Interviewer: What chemical problem does this site pose for a binder?

Designer: It mixes two kinds of surface. The middle is mostly greasy: I6, A74, V83, F97 and I99 of the target, with the small residues A68, A72 and G75 nearby. That calls for side chains that fill space without clashing. Polar and charged groups interrupt it: Q71 can hydrogen-bond, D84 and E101 are acidic, and K80 is basic. A good binder has to cover the grease and still answer those groups.

Interviewer: And the two proteins?

Designer: The target is the ethyl tert-butyl ether degradation protein EthD, or possibly one domain of it. The binder is a nanobody, numbered here straight along its chain. All the structures and all the binding outcomes we discuss are computed predictions; none has been measured.

Interviewer: Here are the sequences for readers to follow.

Target, EthD: MAGAKIVVLYPRPKDIEAFDRIYHDEHVPMVGEKMSHKTKVVISKVVASPQGEPPFHLVVELYYKSMADLQASAGSAGGKETVDHAHEISTGGAPIFLITEEETLTF

Starting nanobody, the first parent: QVQLQESGGGLVQAGGSLRLSCAASGNISGIQLMGWYRQAPGKEREFVAAILGNGQQSYADSVKGRFTISRDNAKNTVYLQMNSLKPEDTAVYYCASFFYDYWGQGTQVTVSS

The predicted pose of the binder on its target:
């Protein structure tokens, strides 16, 4: 069963506390309401990189059960609103969107 | 920066076929997600099919096995081959680029019983 994800990478903002507040207070409720068909959202703050200063502050993964559900969500009016807001709040530079298919290995 | 124009719509009998084209002005090679949506009168716009930059395709369940999306980057064109058309496929069909808000004007497809 192949799942699909939208991965959003937010560059490091100048004011991390302000970004985190806006993300949680405004963007998270919008994702909850406007991104249809999602099954899970994982929000990961980047804390370190062995290569030096991390290029991203926040990594967000929106899970979908299929690529079709992902495309229906992303192309909806709510998807457009959510993407526009992501650009608006990402004061450290334009967010990067990746579309992925996943393979899970269990150990 | 990119303009999309759909063509190929029309009136067709149930069971028939149509091929929609979406011509882009500008360079679409950097746009990795292209697709087709449709909207019937009084209904919300719905996803039909999408093609990724690497050629991977996805389809709404209602059109799987009947519709095929393809992309010709040299011609800046995305196609939707629609076979075994049904009256419920009647809608205005829009070509779109996800995440960048490029949409065409739409082309009407009408499927008569």
């Amino acid at each position: 069963m192949a799942g699909a994800k939208i991965v959003v990478l937010y560059p490091r903002p100048k004011d991390i506390e302000a970004f985190d507040r806006i993300y949680h207070d405004e963007h998270v409720p919008m994702v909850g309401e406007k991104m249809s068909h999602k099954t899970k959202v994982v929000i990961s703050k980047v804390v370190a990189s062995p290569q030096g200063e991390p290029p991203f502050h926040l990594v967000v993964e929106l899970y979908y059960k299929s690529m079709a559900d992902l495309q229906a969500s992303a192309g909806s009016a709510g998807g457009k609103e959510t993407v526009d807001h992501a650009h608006e709040i990402s004061t450290g530079g334009a967010p990067i969107f990746l579309i992925t298919e996943e393979e899970t290995l269990t150990f | 920066q990119v303009q999309l124009q759909e063509s190929g719509g029309g009136l067709v009998q149930a069971g028939g076929s149509l091929r929609l084209s979406c011509a882009a002005s500008g360079n679409i090679s950097g746009i990795q997600l292209m697709g087709w949506y449709r909207q019937a009168p009084g209904k919300e716009r719905e996803f039909v099919a999408a093609i990724l930059g690497n050629g991977q395709q996805s389809y709404a369940d209602s059109v799987k096995g009947r519709f095929t999306i393809s992309r010709d980057n040299a011609k800046n064109t995305v196609y939707l081959q629609m076979n075994s058309l049904k009256p419920e496929d009647t809608a205005v069909y829009y070509c779109a680029s996800f995440f960048y808000d490029y949409w065409g004007q739409g082309t009407q497809v009408t499927v008569s019983s």

Interviewer: Start with L52Y, in CDR2. How does that mutant bind compared with the parent?

Designer: It is predicted to bind more tightly, so it becomes the parent. L52 hardly reaches the target's Q71. Y52 packs on M67 and Q71 and hydrogen-bonds to Q71. My inference is that tyrosine suits this spot because it offers both an aromatic face and a polar group. One new drawback is that the binder's D101 now lies close to D84, a like charge.

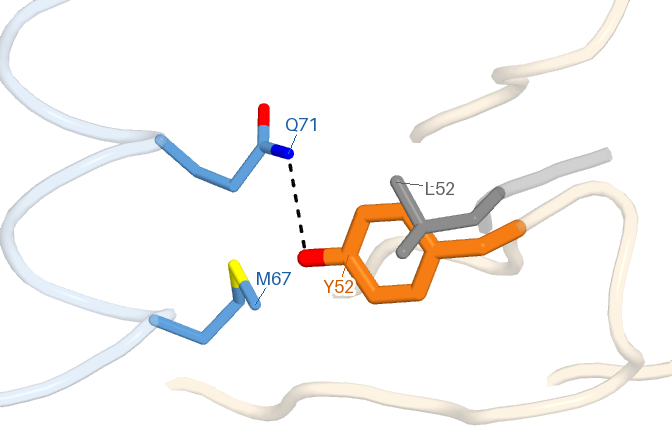
L52Y on the binder, with the old side chain in gray, the new one in orange, and the target's M67 and Q71 in blue. Throughout, dashed lines are the polar contacts of just the one model drawn; a bond that most other predictions lack is treated as absent in the text.

Interviewer: Next, G30D/D101R, one change in CDR1 and one in CDR3. Would the pair leave the nanobody binding any differently from the parent?

Designer: Yes, more strongly, by prediction, and both changes are carried forward. D101 forms a salt bridge with the target's K80 but sits near the acidic D84. R101 forms a salt bridge with D84 instead, and packs on V83 and H87. Swapping a repulsion for an attraction probably helps. Residue 30 has no steady contact before or after, though the pair alone can't prove which change matters.

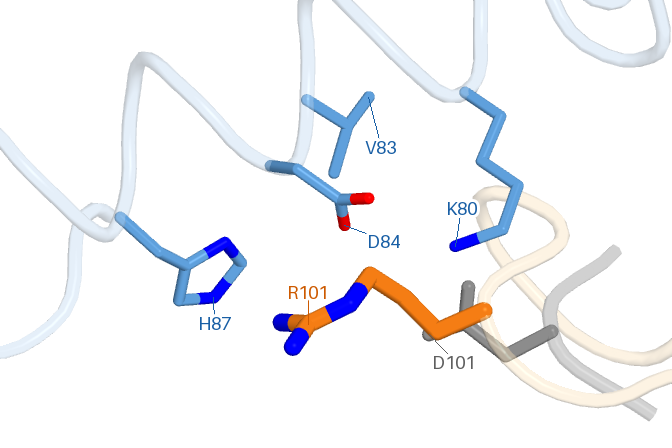
D101R on the binder, with the target's K80, V83, D84 and H87.

Interviewer: F98P swaps a large aromatic in CDR3 for a proline. What's the binding verdict?

Designer: Favorable: the predicted binding is stronger, and P98 joins the parent. F98 packs on the target's F97 and I99, whereas P98 packs on A74 and G75. A compact, nonpolar residue plausibly suits those two small neighbors, and F99 next door still covers F97 and I99.

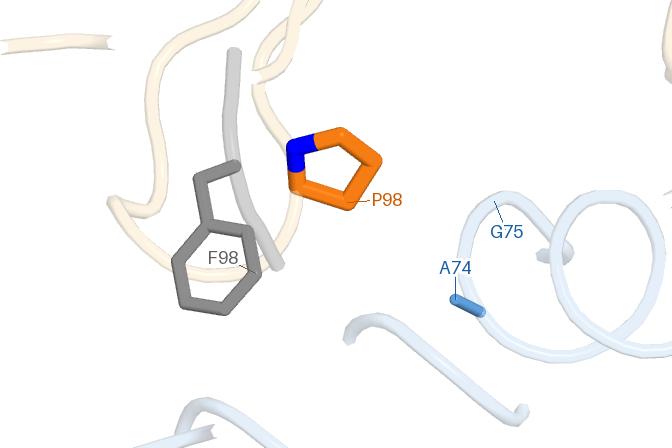
F98P on the binder, with the old binder laid onto the new pose and the target's A74 and G75 shown.

Interviewer: Now Y52F, which removes only the hydroxyl from that CDR2 tyrosine. What's the effect on binding?

Designer: Negative, according to the model, so the parent keeps Y52. The tyrosine packs on M67 and Q71 and hydrogen-bonds to Q71. F52 keeps only the packing on M67. Because this is a single change, the loss can be laid on the missing hydroxyl, and the lost hydrogen bond is the likely reason.

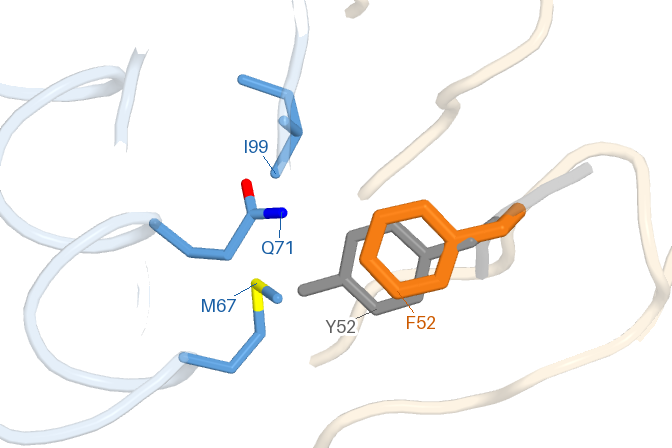
Y52F on the binder, with the target's M67, Q71 and I99.

Interviewer: A50P/F99E puts a proline in CDR2 and an acid in CDR3. Is that mutant worth synthesizing if the goal is tighter binding?

Designer: No, it probably binds far worse, and the parent stands. In the parent, A50 packs on Q71, while F99 covers I6, A74, V83, F97 and I99. The model can't place the mutant with confidence, so there are no new contacts to read. A charged glutamate among those greasy residues is a likely culprit, but the proline came with it and may share the blame.

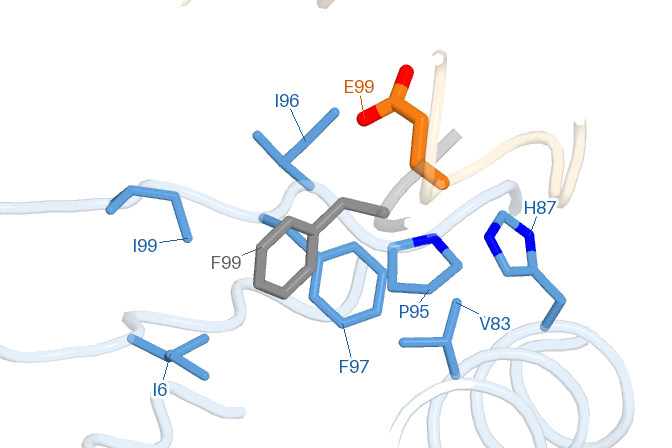
F99E on the binder, with the target's I6, V83, H87, P95, I96, F97 and I99.

Interviewer: Y52R/Q56I makes two changes in CDR2. Does the nanobody bind better with them?

Designer: No, worse, by prediction; neither is kept. R52 gains a salt bridge with the target's E101, but Y52's contacts with M67 and Q71 go. I56 loses the hydrogen bond that Q56 makes to E101, and the binder's Y37 loses its own to Q71. Small gains appear elsewhere, with F99 reaching L70 and W103 reaching K80. It seems the new charge pair doesn't repay what is lost.

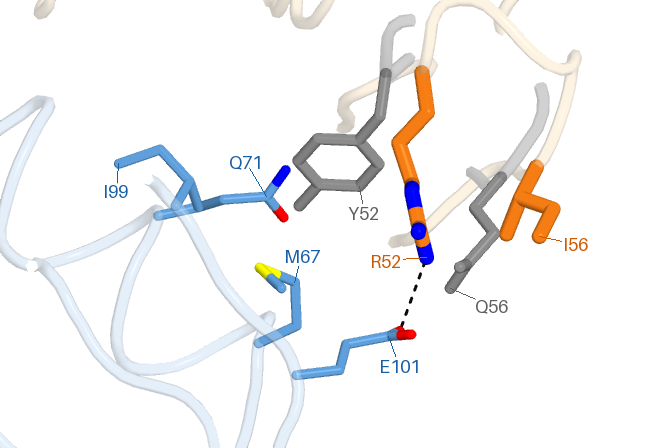
Y52R/Q56I on the binder, with the target's M67, Q71, I99 and E101.

Interviewer: I28R/Y52L/Q56K/R101N spreads four changes over all three loops. How does this mutant bind against the parent?

Designer: Much more weakly, the prediction says, so the parent is unchanged. K56 does well on paper, with a salt bridge to E101. But L52 only grazes M67 and Q71, and N101 loses the salt bridge with D84 and most of the packing around it. Residue 28 has no steady contact either way. The likeliest reason is the loss of two good anchors at once, though their shares can't be separated.

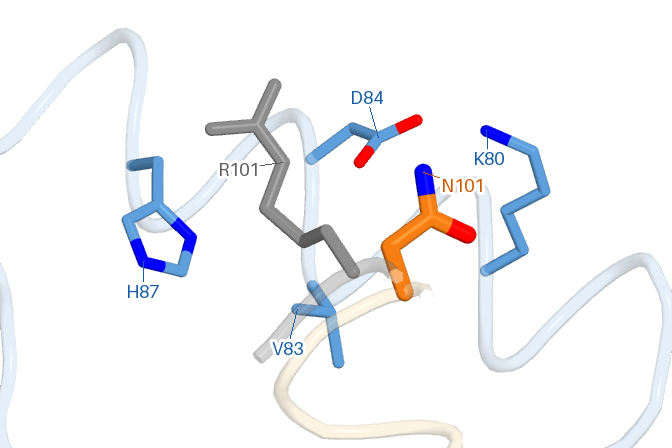
R101N on the binder, with the target's K80, V83, D84 and H87.

Interviewer: Then Y52S/P98I/F99D/R101D, with one change in CDR2 and three in CDR3. Would it leave binding any different?

Designer: Yes, far weaker, as modelled, and none of it is kept. No confident pose comes back, so only the parent's contacts can guide us. F99 sits among hydrophobic residues, where an aspartate should be unwelcome, and R101 pairs with D84, which another acid would tend to repel. Four changes at once leave the individual costs unknown.

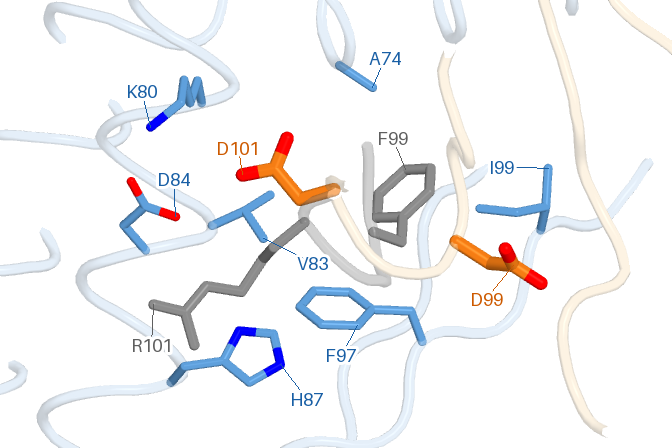
F99D/R101D on the binder, laid onto the earlier design's pose, with the target's A74, K80, V83, D84, H87, F97 and I99.

Interviewer: L33S/Y52T places two small polar residues in CDR1 and CDR2. What's the verdict?

Designer: Unfavorable: weaker predicted binding, and the parent holds. S33 trades L33's packing on Q71 for a hydrogen bond to the same residue, and the backbone of F99 picks up one to H87. T52, however, has no steady contact, where Y52 has both packing and a hydrogen bond. Losing the tyrosine is the probable cause, since the new polar contacts don't make up for it.

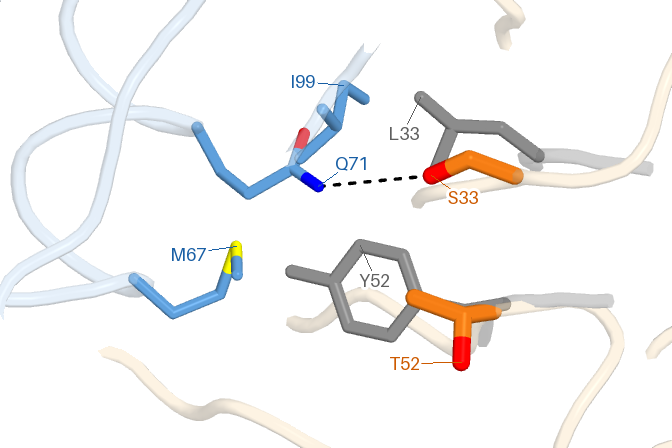
L33S/Y52T on the binder, with the target's M67, Q71 and I99.

Interviewer: L33G/F99L trims two hydrophobic side chains, in CDR1 and CDR3. The effect?

Designer: Positive, in the predictions, and both changes enter the parent. G33 gives up the packing on Q71. L99 still packs on I6, A74, F97 and I99, and loses only V83. So leucine appears greasy enough for this patch. The contacts show no gain, though, so they don't explain the improvement, and neither change can claim it alone.

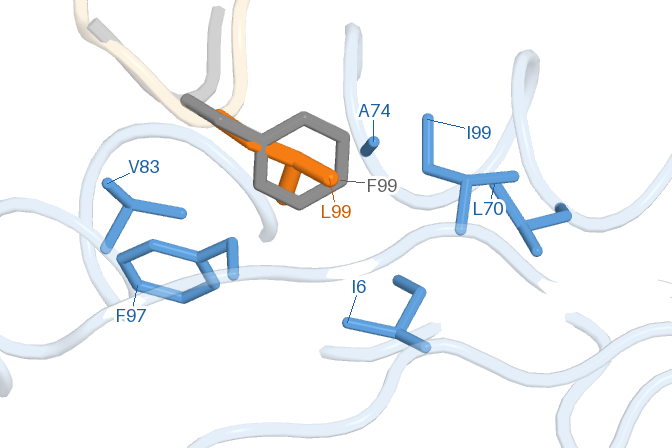
F99L on the binder, with the target's I6, L70, A74, V83, F97 and I99.

Interviewer: Q32A/Q56K changes one residue in CDR1 and one in CDR2. Worth synthesizing for tighter binding?

Designer: Probably not; predicted binding looks unchanged, so the parent stays. K56 replaces Q56's hydrogen bond to E101 with a salt bridge, and residue 32 has no steady contact before or after. Perhaps the charged pair at E101 is worth little more than the neutral hydrogen bond it replaces.

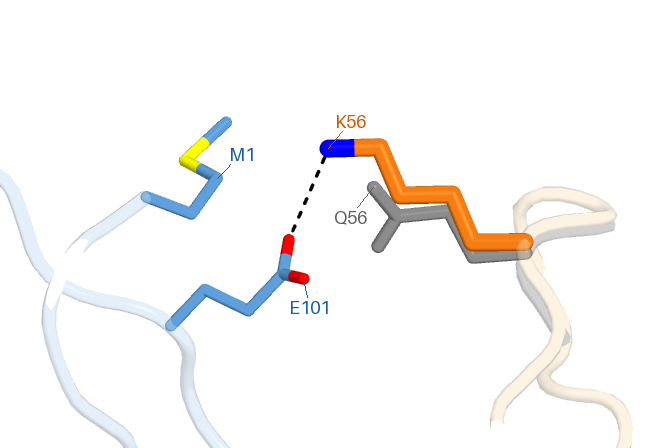
Q56K on the binder, with the target's M1 and E101.

Interviewer: Q56K/Q57T keeps that lysine but pairs it with a different CDR2 neighbor. Does the nanobody bind better?

Designer: No, about the same, by prediction, and the parent is kept. The picture repeats: K56 forms the salt bridge with E101 in place of the hydrogen bond, and residue 57 makes no steady contact in either form. With a different partner and the same result, the lysine looks tolerated rather than helpful by itself.

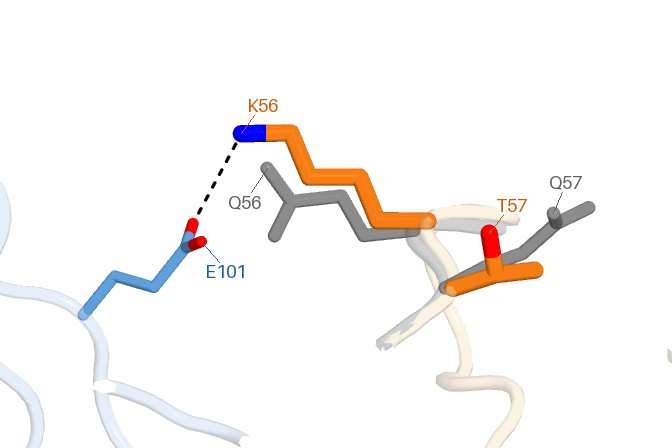
Q56K/Q57T on the binder, with the target's E101.

Interviewer: R101G is a single change that strips the whole side chain from that CDR3 arginine. How does the mutant compare with the parent?

Designer: It is expected to bind more weakly, so R101 stays. The arginine packs on V83, D84 and H87 and forms a salt bridge with D84; glycine has no steady contact at all. Nothing else changes in the sequence, so this is clean evidence that the arginine side chain matters in the model, most likely through its charge and reach.

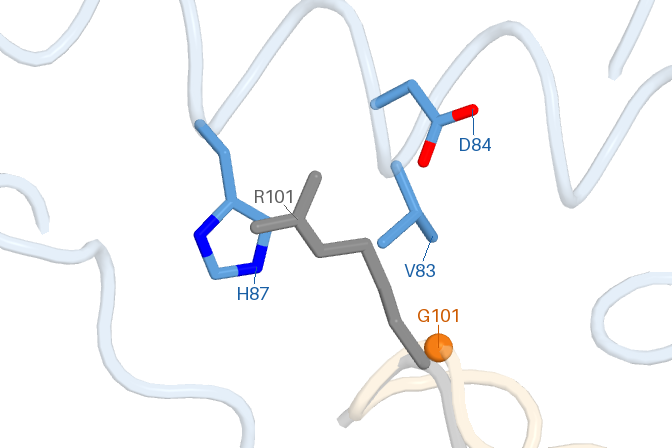
R101G on the binder, with the target's V83, D84 and H87.

Interviewer: L99D/R101I puts an acid at one CDR3 position and a greasy residue at another. Would binding differ from the parent's?

Designer: Yes, far weaker in the predictions, and the parent survives. There is again no confident pose. L99 packs on I6, A74, F97 and I99, a poor setting for a charged aspartate, and isoleucine can't form R101's salt bridge with D84. Both probably hurt, but this mutant doesn't divide the damage.

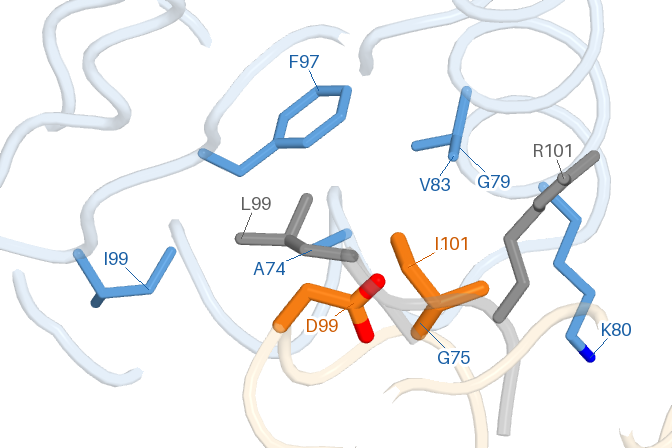
L99D/R101I on the binder, with the target's A74, G75, G79, K80, V83, F97 and I99.

Interviewer: Y52F comes up again, now with G33 and L99 in the parent. What's the verdict this time?

Designer: Unfavorable: binding is predicted to be weaker, so Y52 remains. Here F52 keeps all of the tyrosine's packing, on M67, Q71 and I99, and loses just the hydrogen bond to Q71. S58 gains packing on M67 and R101 gains a hydrogen bond to H87, yet the mutant still falls short. That strengthens the inference that the hydroxyl earns its place.

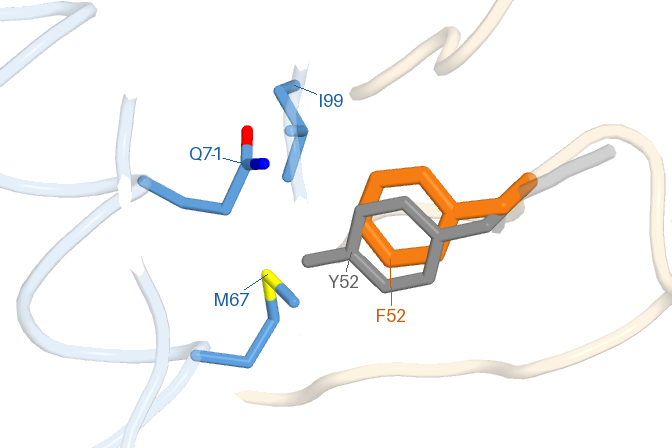
Y52F on the later parent, with the target's M67, Q71 and I99.

Interviewer: Y52I/P98G changes one residue in CDR2 and one in CDR3. In a word?

Designer: Negative, and strongly so by prediction; the parent is unchanged. The mutant has no confident pose. Isoleucine can't supply Y52's hydrogen bond to Q71, and glycine has no side chain to replace P98's packing on A74 and G75. Either loss could contribute, and the pair doesn't say which weighs more.

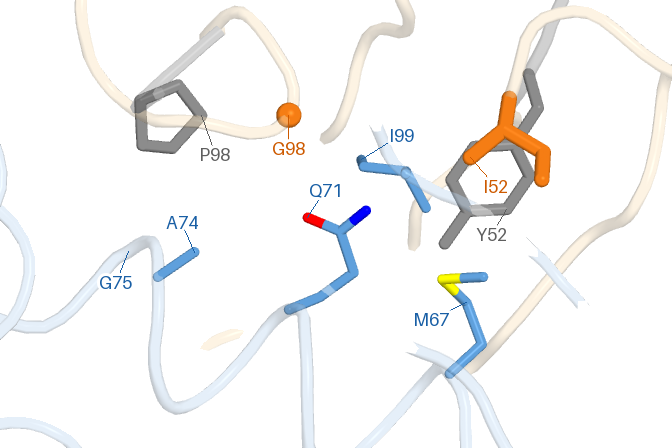
Y52I/P98G on the binder, with the target's M67, Q71, A74, G75 and I99.

Interviewer: S29Y/G53L/Q56K/Y100S touches all three loops. Worth synthesizing?

Designer: Yes, likely worth it: predicted binding is stronger, and all four changes are carried forward. K56 forms its salt bridge with E101, but Y29 and L53 make no steady contact. S100 even gives up Y100's packing on F97 and its hydrogen bond to that residue's backbone, and R101 no longer packs on D84. The contacts don't account for the gain, and no single change can be credited.

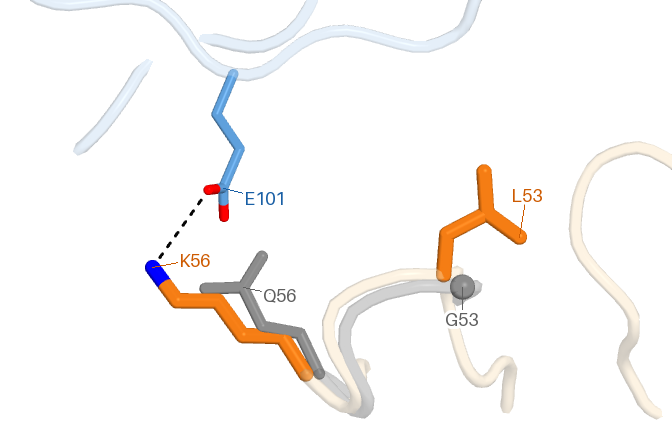
Q56K/G53L on the binder, with the target's E101.

Interviewer: So which design is best overall?

Designer: That S29Y/G53L/Q56K/Y100S mutant, which also carries G30D, L33G, L52Y, F98P, F99L and D101R. It is predicted to bind far more strongly than the starting nanobody, with a confident modelled interface.

Final nanobody: QVQLQESGGGLVQAGGSLRLSCAASGNIYDIQGMGWYRQAPGKEREFVAAIYLNGKQSYADSVKGRFTISRDNAKNTVYLQMNSLKPEDTAVYYCASPLSRYWGQGTQVTVSS

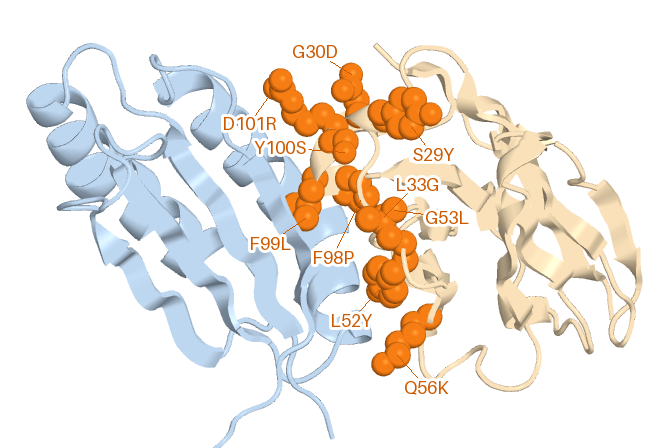
The whole final complex, with the target in pale blue, the binder in pale orange, and the side chains that differ from the start as orange spheres.

Interviewer: What does this target want from a binder?

Designer: The predictions favor a tyrosine at 52, for packing on M67 and a hydrogen bond to Q71. Phenylalanine loses out twice as a single change, and every other replacement tried there comes in a weaker mutant. At 101 they favor arginine, to pair with D84; glycine alone weakens binding, and the mutants with N, D or I are weaker too.

Position 99 wants a hydrophobic side chain against I6, A74, F97 and I99. Phenylalanine and leucine both serve, while all three mutants with an acid there do far worse, always alongside other changes. At 98, proline fits beside A74 and G75; isoleucine and glycine appear only in failing combinations, so they aren't cleanly tested.

At 56, a residue that can engage E101 is sensible. Glutamine and lysine look equivalent, and isoleucine appears only in a weaker pair. Position 33 doesn't seem to need its leucine. Y37, F47 and A50 also hold the Q71 side of the interface, and W103 packs on G75. Of these only A50 is ever changed, to proline in a failing pair, so leaving them alone is the cautious choice.

Above all, avoid burying acids in the greasy patch, and don't give up Y52 or R101 for a new contact elsewhere.